# Side-chain edits in a minibinder against an archaeal Hsp20 protein

The target is an Hsp20/alpha crystallin family protein from Archaea.

Target sequence: MSTQYSIEDWESIVKHFKTLFDGMGEIDHTNKSIRFSSVKPDVMTSISINKNGSFDASMPLHGAEGIVDKVSFSKSNVIMTGQNLNYTYRIPPEILSKRISD

Starting binder sequence: QNLPGPVRIRIPKEYPGEIEITARRDPRTGIITMRLRWYRLLPGKPRELFSEITIPLYESQLDSVFQ

In silico complex, binder last:
């Protein structure tokens, strides 16, 4: 199941982001941004999305940043889409296994 | 030819994994669709996909994507 939001629907993005990453690591939410960061000993990764449409993702083997106008959530992915990019952040399986099911 | 906004991709020099890069130009529009997939190599196991990005660019914009 996948749900897409316009970046302008910021409150819905924040709510879904918090639900998706709950129990998987640290979530830092400010007035203008939301960020997930993994915690040791899990693989080091983070993803942040800003209210202005910018994002930053960090994985062990690369980083990516850009500007998006849509964010889509599945059970295991965050897909950020802009006019000049489509970036898929895949939750590493070892982190995904931490999901709080209740 | 007005593709918006910069995309920046960071790849460390001591990168132990694998990057799969494909690019295809649409001859009608001149737009290049570039796809990058990042894999971790796991000894004795299938490689693990971490992420992918697809970027529609004109050739003149390729340098703005990488650091």
């Amino acid at each position: 199941m996948s749900t897409q939001y316009s970046i302008e629907d910021w409150e819905s993005i924040v709510k879904h982001f918090k639900t998706l990453f709950d129990g998987m690591g640290e979530i830092d939410h400010t007035n203008k941004s939301i960020r997930f960061s993994s915690v040791k000993p899990d693989v080091m990764t983070s993803i942040s999305i800003n209210k202005n449409g910018s994002f930053d993702a960090s994985m062990p083997l690369h980083g990516a940043e850009g500007i998006v106008d849509k964010v889509s959530f599945s059970k295991s992915n965050v897909i950020m889409t802009g006019q000049n990019l489509n970036y898929t952040y895949r939750i590493p399986p070892e982190i995904l296994s931490k999901r709080i099911s209740d | 030819q007005n593709l918006p906004g910069p995309v920046r991709i960071r790849i460390p020099k001591e990168y132990p994994g694998e990057i799969e890069i494909t690019a295809r130009r649409d001859p009608r529009t001149g737009i290049i669709t570039m796809r990058l997939r990042w894999y971790r190599l796991l000894p004795g196991k299938p490689r693990e996909l971490f992420s992918e990005i697809t970027i529609p660019l004109y050739e003149s914009q390729l340098d703005s994507v990488f650091q």

All structures and binding changes described here are computational predictions, not experimental observations.

## 1. P56->R

Binder P56, in strand 4, rests against target N84. Per the model, P56->R probably enhances recognition of the target greatly, and the variant becomes the baseline. R56 keeps that contact and adds a backbone hydrogen bond to N84, while binder I55 now meets target L85. Proline lacks a backbone NH, so replacing it likely extends the strand pairing.

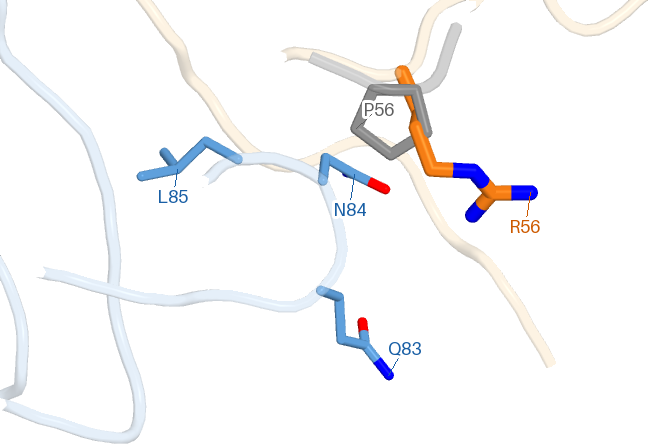
P56->R, with the old side chain gray, the new one orange, and target Q83, N84 and L85 blue. These views use one predicted model apiece and draw its polar contacts as dashes; only those that persist from model to model count as bonds in the text.

## 2. W38->G

Binder W38, in strand 3, lies against target H62. W38->G is expected to lower affinity sharply, so the baseline stands. Glycine only grazes target L61 and H62, and removing the ring probably leaves a cavity beside them.

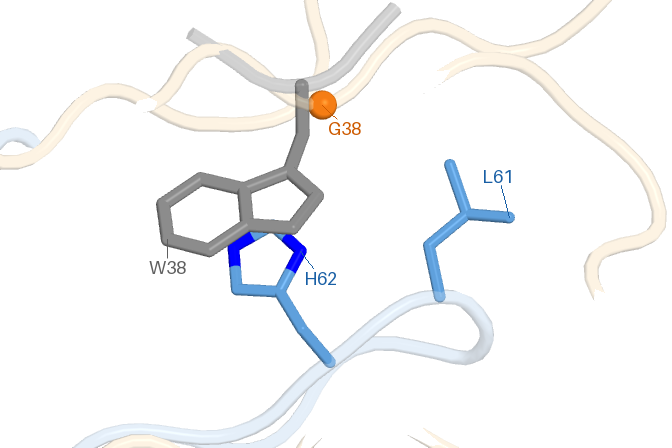
W38->G beside target L61 and H62.

## 3. E52->H

Binder E52, in strand 4, pairs its backbone with target T88. The predicted affinity of the E52->H variant comes out about even with the baseline, and E52 stays. Histidine keeps the pairing and leans on T88, while binder S51 loses its hydrogen bond to target H62. The backbone seems to matter most here.

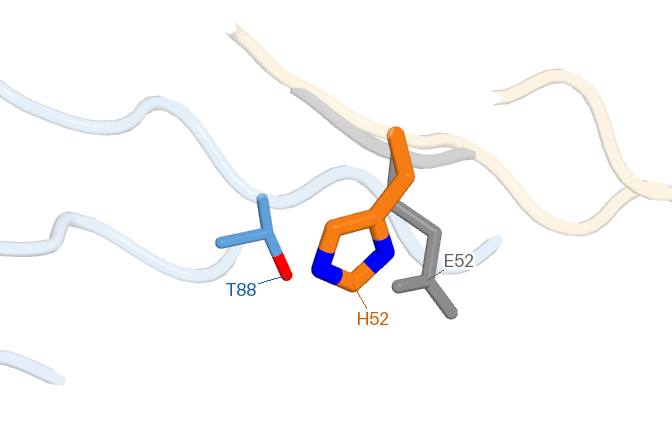
E52->H beside target T88.

## 4. P6->T

Binder P6, in a loop, only brushes target E65, G66 and I67. P6->T produces tighter predicted binding than the baseline and is carried forward. Threonine also makes little contact, but binder P4 and R56 each gain a hydrogen bond to target N84. The benefit may be indirect, with a less constrained loop settling more favorably.

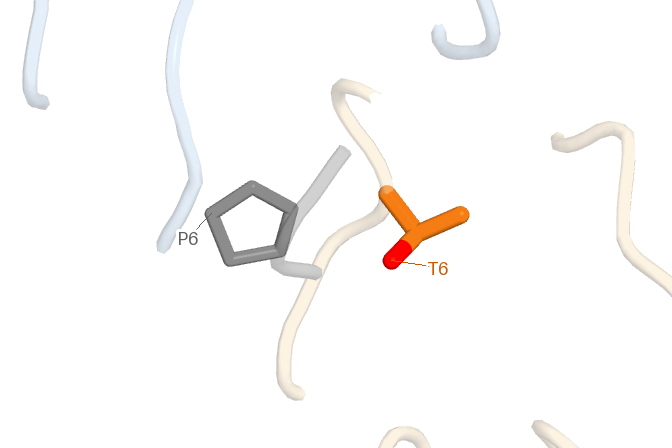
P6->T, with the old binder laid onto the new pose and no target residue close enough to draw.

## 5. P4->N

Binder P4, in the same loop, touches target Q83 and makes a backbone hydrogen bond to N84. Per the model, P4->N probably impairs recognition, so proline stays. Asparagine scarcely reaches N84, and binder R56 loses packing and a hydrogen bond there. Proline's rigidity may hold this stretch in place.

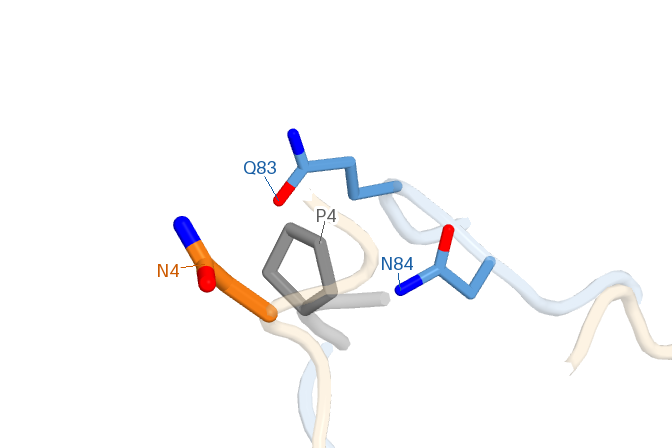
P4->N near target Q83 and N84.

## 6. F50->W

Binder F50, in strand 4, contacts target P60 and L61 and pairs its backbone with R90. F50->W is expected to leave affinity essentially intact and is not adopted. Tryptophan additionally reaches target V43, M59 and P92 but loses the R90 pairing, and these effects may cancel.

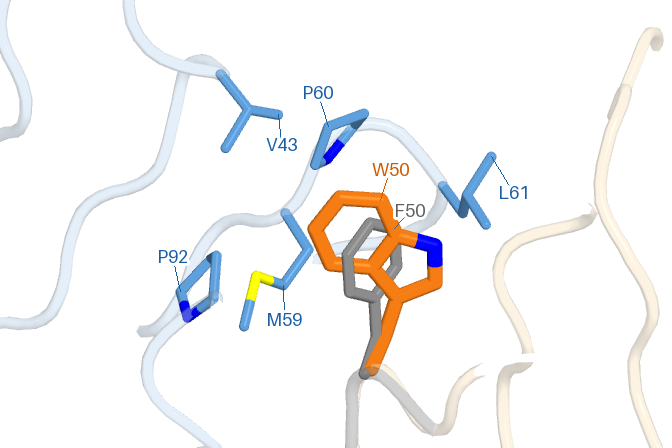
F50->W among target V43, M59, P60, L61 and P92.

## 7. R8->W

Binder R8, in strand 1, lies along target E65 and pairs with its backbone. The modelled affinity of the R8->W variant comes out behind the baseline, which is retained. The pairing survives, but the E65 packing disappears, as does the bond from binder P4 to target N84. A flexible cation probably suits this acidic neighbor better than a bulky ring.

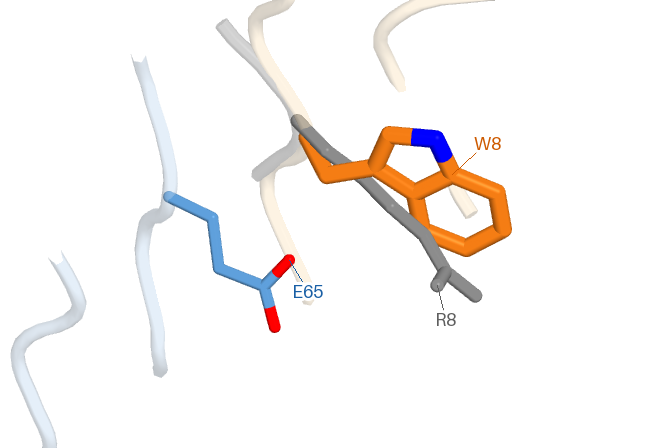
R8->W beside target E65.

## 8. S51->T

Binder S51, in strand 4, hydrogen-bonds to target H62 and touches Y87. S51->T produces much looser predicted binding than the baseline and is dropped. Threonine instead presses on H62 and bonds to the target T88 backbone. Binder F50 loses its pairing with target R90, and binder E48 leaves target P93, suggesting that the extra methyl group crowds the site and shifts the strand.

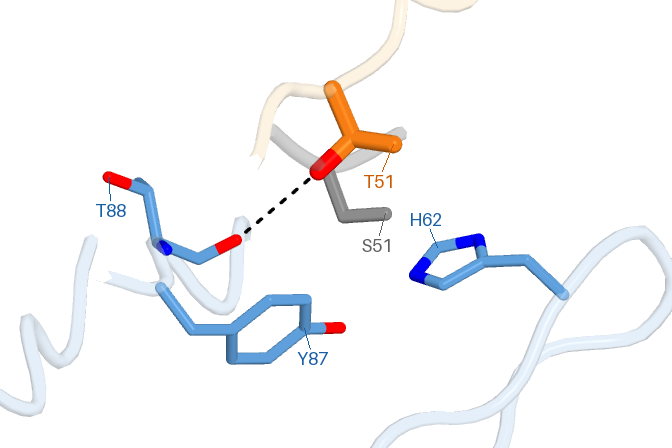
S51->T among target H62, Y87 and T88.

## 9. V7->A, W38->F, S51->A and I53->L

Binder loop residue V7 touches target E65 and L85. On the binder strands, W38 and S51 engage target H62, while S51 and I53 meet target Y87. Per the model, the four edits together probably enhance recognition, and all enter the baseline.

Binder F38 contacts target L61 and H62, A51 and L53 retain target Y87, and A7 makes only light contact. Binder G5 gains backbone pairing with target N84. No single edit can be credited, but the serine hydrogen bond appears dispensable.

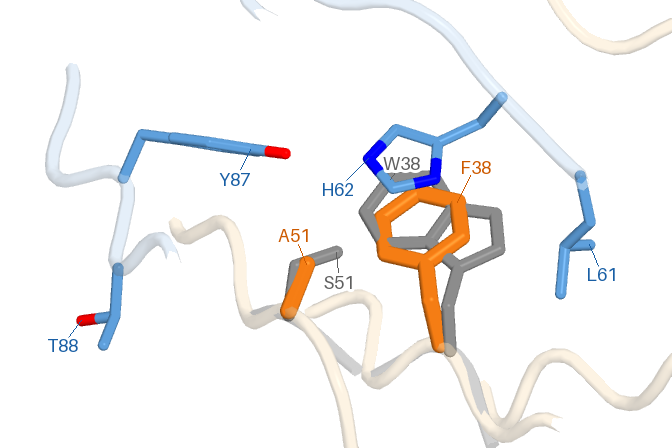
S51->A and W38->F with target L61, H62, Y87 and T88.

## 10. I11->W, P16->Y, R40->H and T54->Y

Binder loop residues I11 and P16 skim target L61. Binder R40, in strand 3, forms a salt bridge with target E94, and T54, in strand 4, pairs with target N86. Together the edits are expected to lower affinity sharply, and none is kept. The variant cannot be placed reliably on the target, so contacts cannot explain the loss.

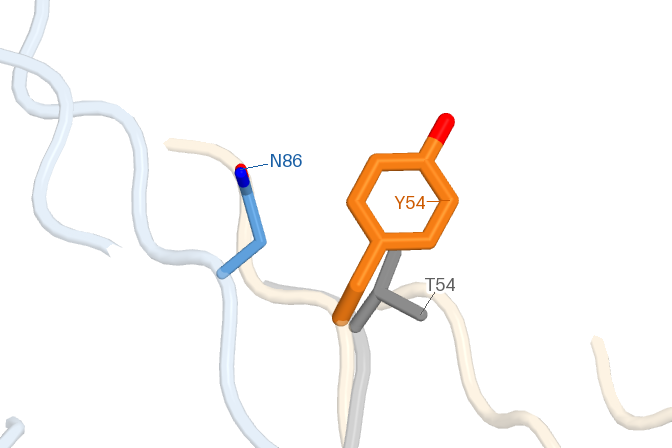
T54->Y beside target N86.

## 11. L3->H, G5->I, R40->N and L49->D

Binder loop residues L3 and G5 engage target N84, R40 bridges to target E94, and L49, in strand 4, holds target R90 through packing and a backbone hydrogen bond. The variant's predicted affinity comes out far behind the baseline, and it is set aside.

Binder H3 and I5 touch N84, but the glycine's backbone pairing is gone. Binder N40 loses the E94 bridge, and D49 trades leucine's contacts for a salt bridge with R90. That new charge pair apparently cannot offset the combined losses.

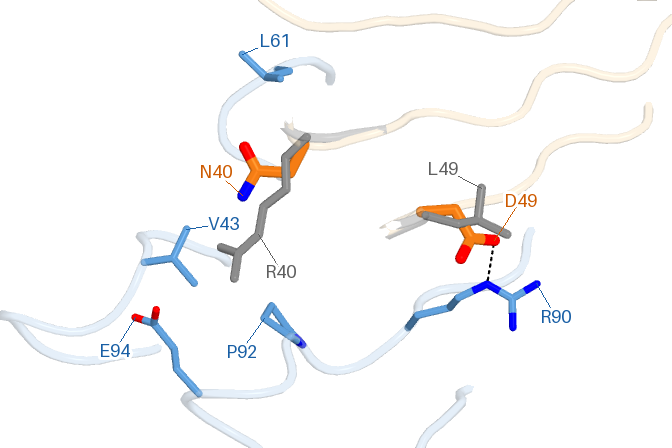
R40->N and L49->D with target V43, L61, R90, P92 and E94.

## 12. G5->E, I9->L, F50->L and R56->P

Binder G5 and R56 both pair with the target N84 backbone. Binder I9, in strand 1, grazes target G63, and F50 covers target M59, L61 and H62. Together the edits produce much looser computed binding, leaving the baseline unchanged.

Binder L9 meets target A64 and L50 stays against target M59 and L61, but positions 4, 5 and 56 all lose their hydrogen bonds to N84. That loss is a plausible cause, consistent with variant 1, although no edit is isolated here.

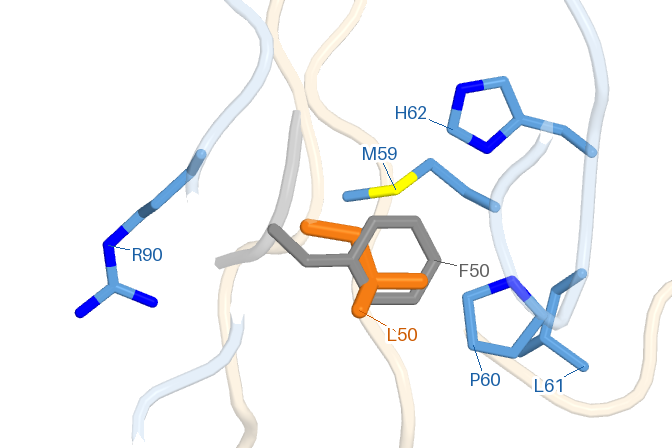
F50->L among target M59, P60, L61, H62 and R90.

## 13. R56->E

Binder R56 holds target N84 through packing, backbone pairing and a further hydrogen bond. Per the model, R56->E probably impairs recognition, so arginine stays. Glutamate keeps the first two but loses the further bond. Binder G5 also unpairs from N84 and I55 leaves target L85, suggesting that this end of the interface loosens.

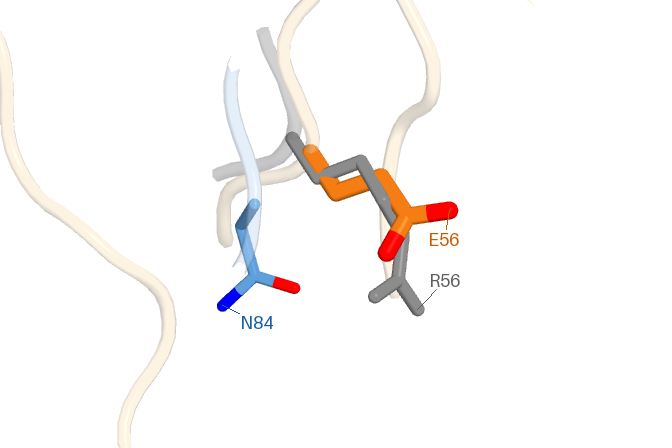
R56->E beside target N84.

## 14. L3->Y, R10->M, F38->Y and R56->L

Binder R10, in strand 1, forms salt bridges with target D56 and E65 and pairs with G63. Binder L3 and R56 contact target N84, and F38 meets target L61 and H62. The edits are expected to lower affinity greatly and are discarded. No dependable bound arrangement emerges. Methionine cannot form arginine's salt bridges, but its effect is inseparable from the other edits.

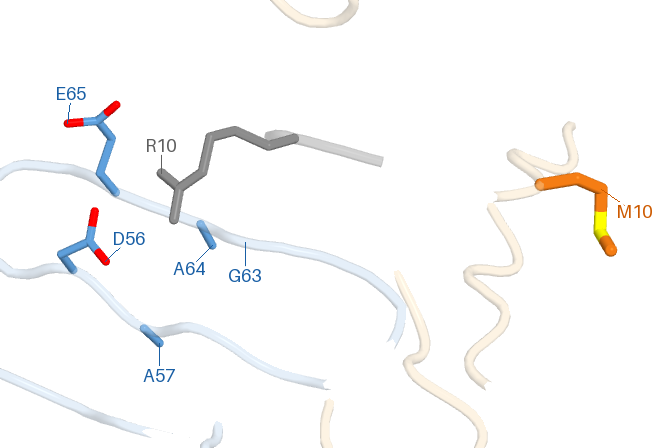
R10->M, with the variant laid onto the earlier design's pose, near target D56, A57, G63, A64 and E65.

## 15. R40->N

Binder R40 reaches from strand 3 to form a salt bridge with target E94. The predicted affinity of the R40->N variant comes out roughly even with the baseline, which stands. Asparagine loses the bridge and only skims target L61. The bridge thus seems optional, and this edit alone is unlikely to explain variant 11.

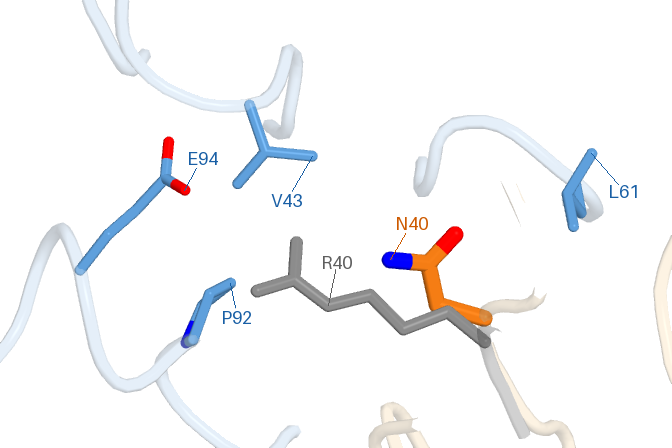
R40->N with target V43, L61, P92 and E94.

## 16. R56->N

Binder R56 sits against target N84 and hydrogen-bonds to it. R56->N produces modelled binding about equivalent to the baseline and is not adopted. Asparagine preserves all of these interactions, including the bond that glutamate loses. Hydrogen bonding therefore appears more important here than positive charge.

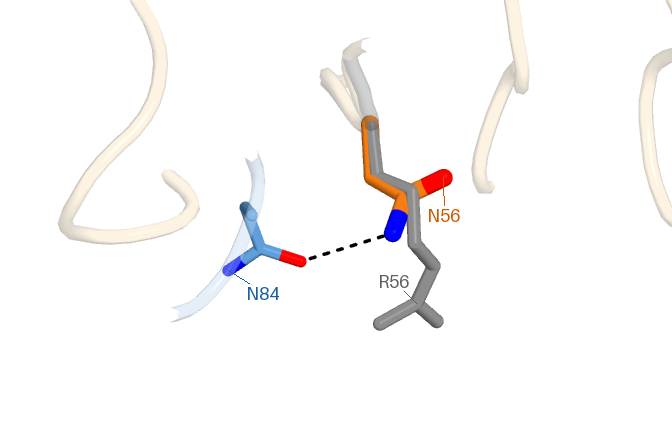
R56->N beside target N84.

## 17. F50->L

Binder F50 contacts target M59, L61 and H62 and pairs with the R90 backbone. Per the model, F50->L probably enhances recognition, and it joins the baseline. Leucine keeps only the L61 contact and the R90 pairing, so the contacts do not explain the gain. The loss in variant 12 likely arises from its other edits or their combination.

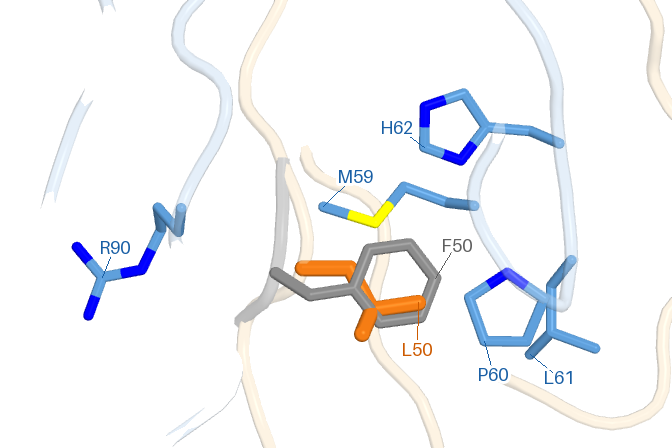
F50->L with target M59, P60, L61, H62 and R90.

## 18. S64->K

Binder S64, in the helix, has no persistent target contact. S64->K is expected to leave affinity about the same, and serine stays. Lysine also finds no lasting partner, probably because this position lies outside the interface.

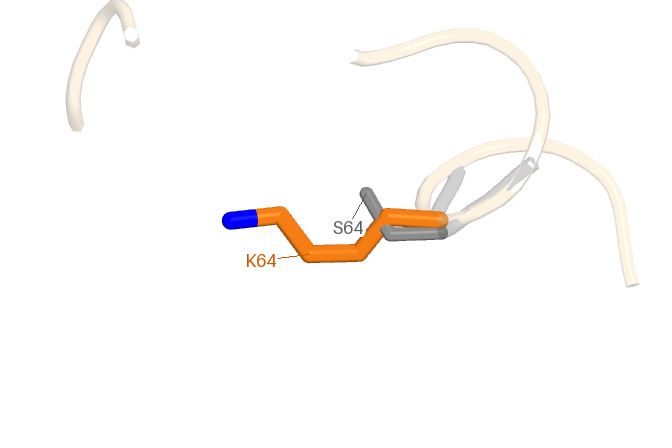
S64->K, with no target residue close enough to draw.

## Final design and target preferences

The best design is variant 17, which carries P6->T, V7->A, W38->F, F50->L, S51->A, I53->L and P56->R. It is predicted to bind far better than the starting binder, with a confidently modelled interface.

Final binder sequence: QNLPGTARIRIPKEYPGEIEITARRDPRTGIITMRLRFYRLLPGKPRELLAELTIRLYESQLDSVFQ

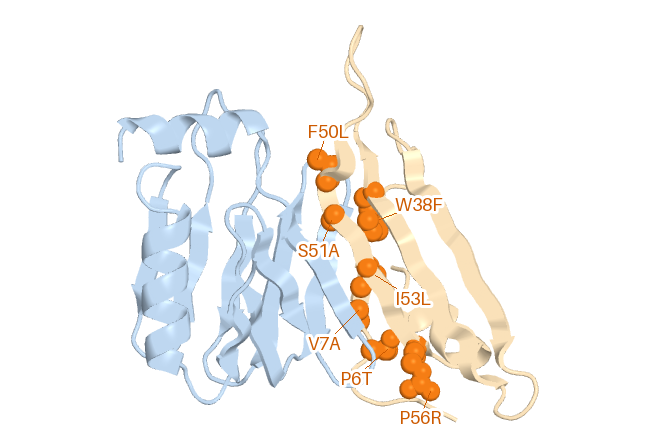
The final complex, with the target pale blue, the binder pale orange and side chains that differ from the start as orange spheres.

The predictions favor backbone pairing along two target segments. Binder positions 50, 52, 54 and 56 pair with target R90, T88, N86 and N84, while binder R8 and R10 pair with target E65 and G63 and place positive charge near its acidic D56 and E65. Around target N84, the favored binder has arginine or asparagine at 56 and a loop containing P4, G5 and T6.

For packing, the predictions favor an aromatic ring at binder 38 against target H62, leucine at 50 against target L61, and a small residue at 51 with an aliphatic one at 53 against target Y87. They disfavor proline or glutamate at binder 56, glycine at 38, threonine at 51, tryptophan at 8 and asparagine at 4. Binder positions 40, 52 and 64 tolerate the single edits tried, and extra bulk at 50 brings no predicted gain.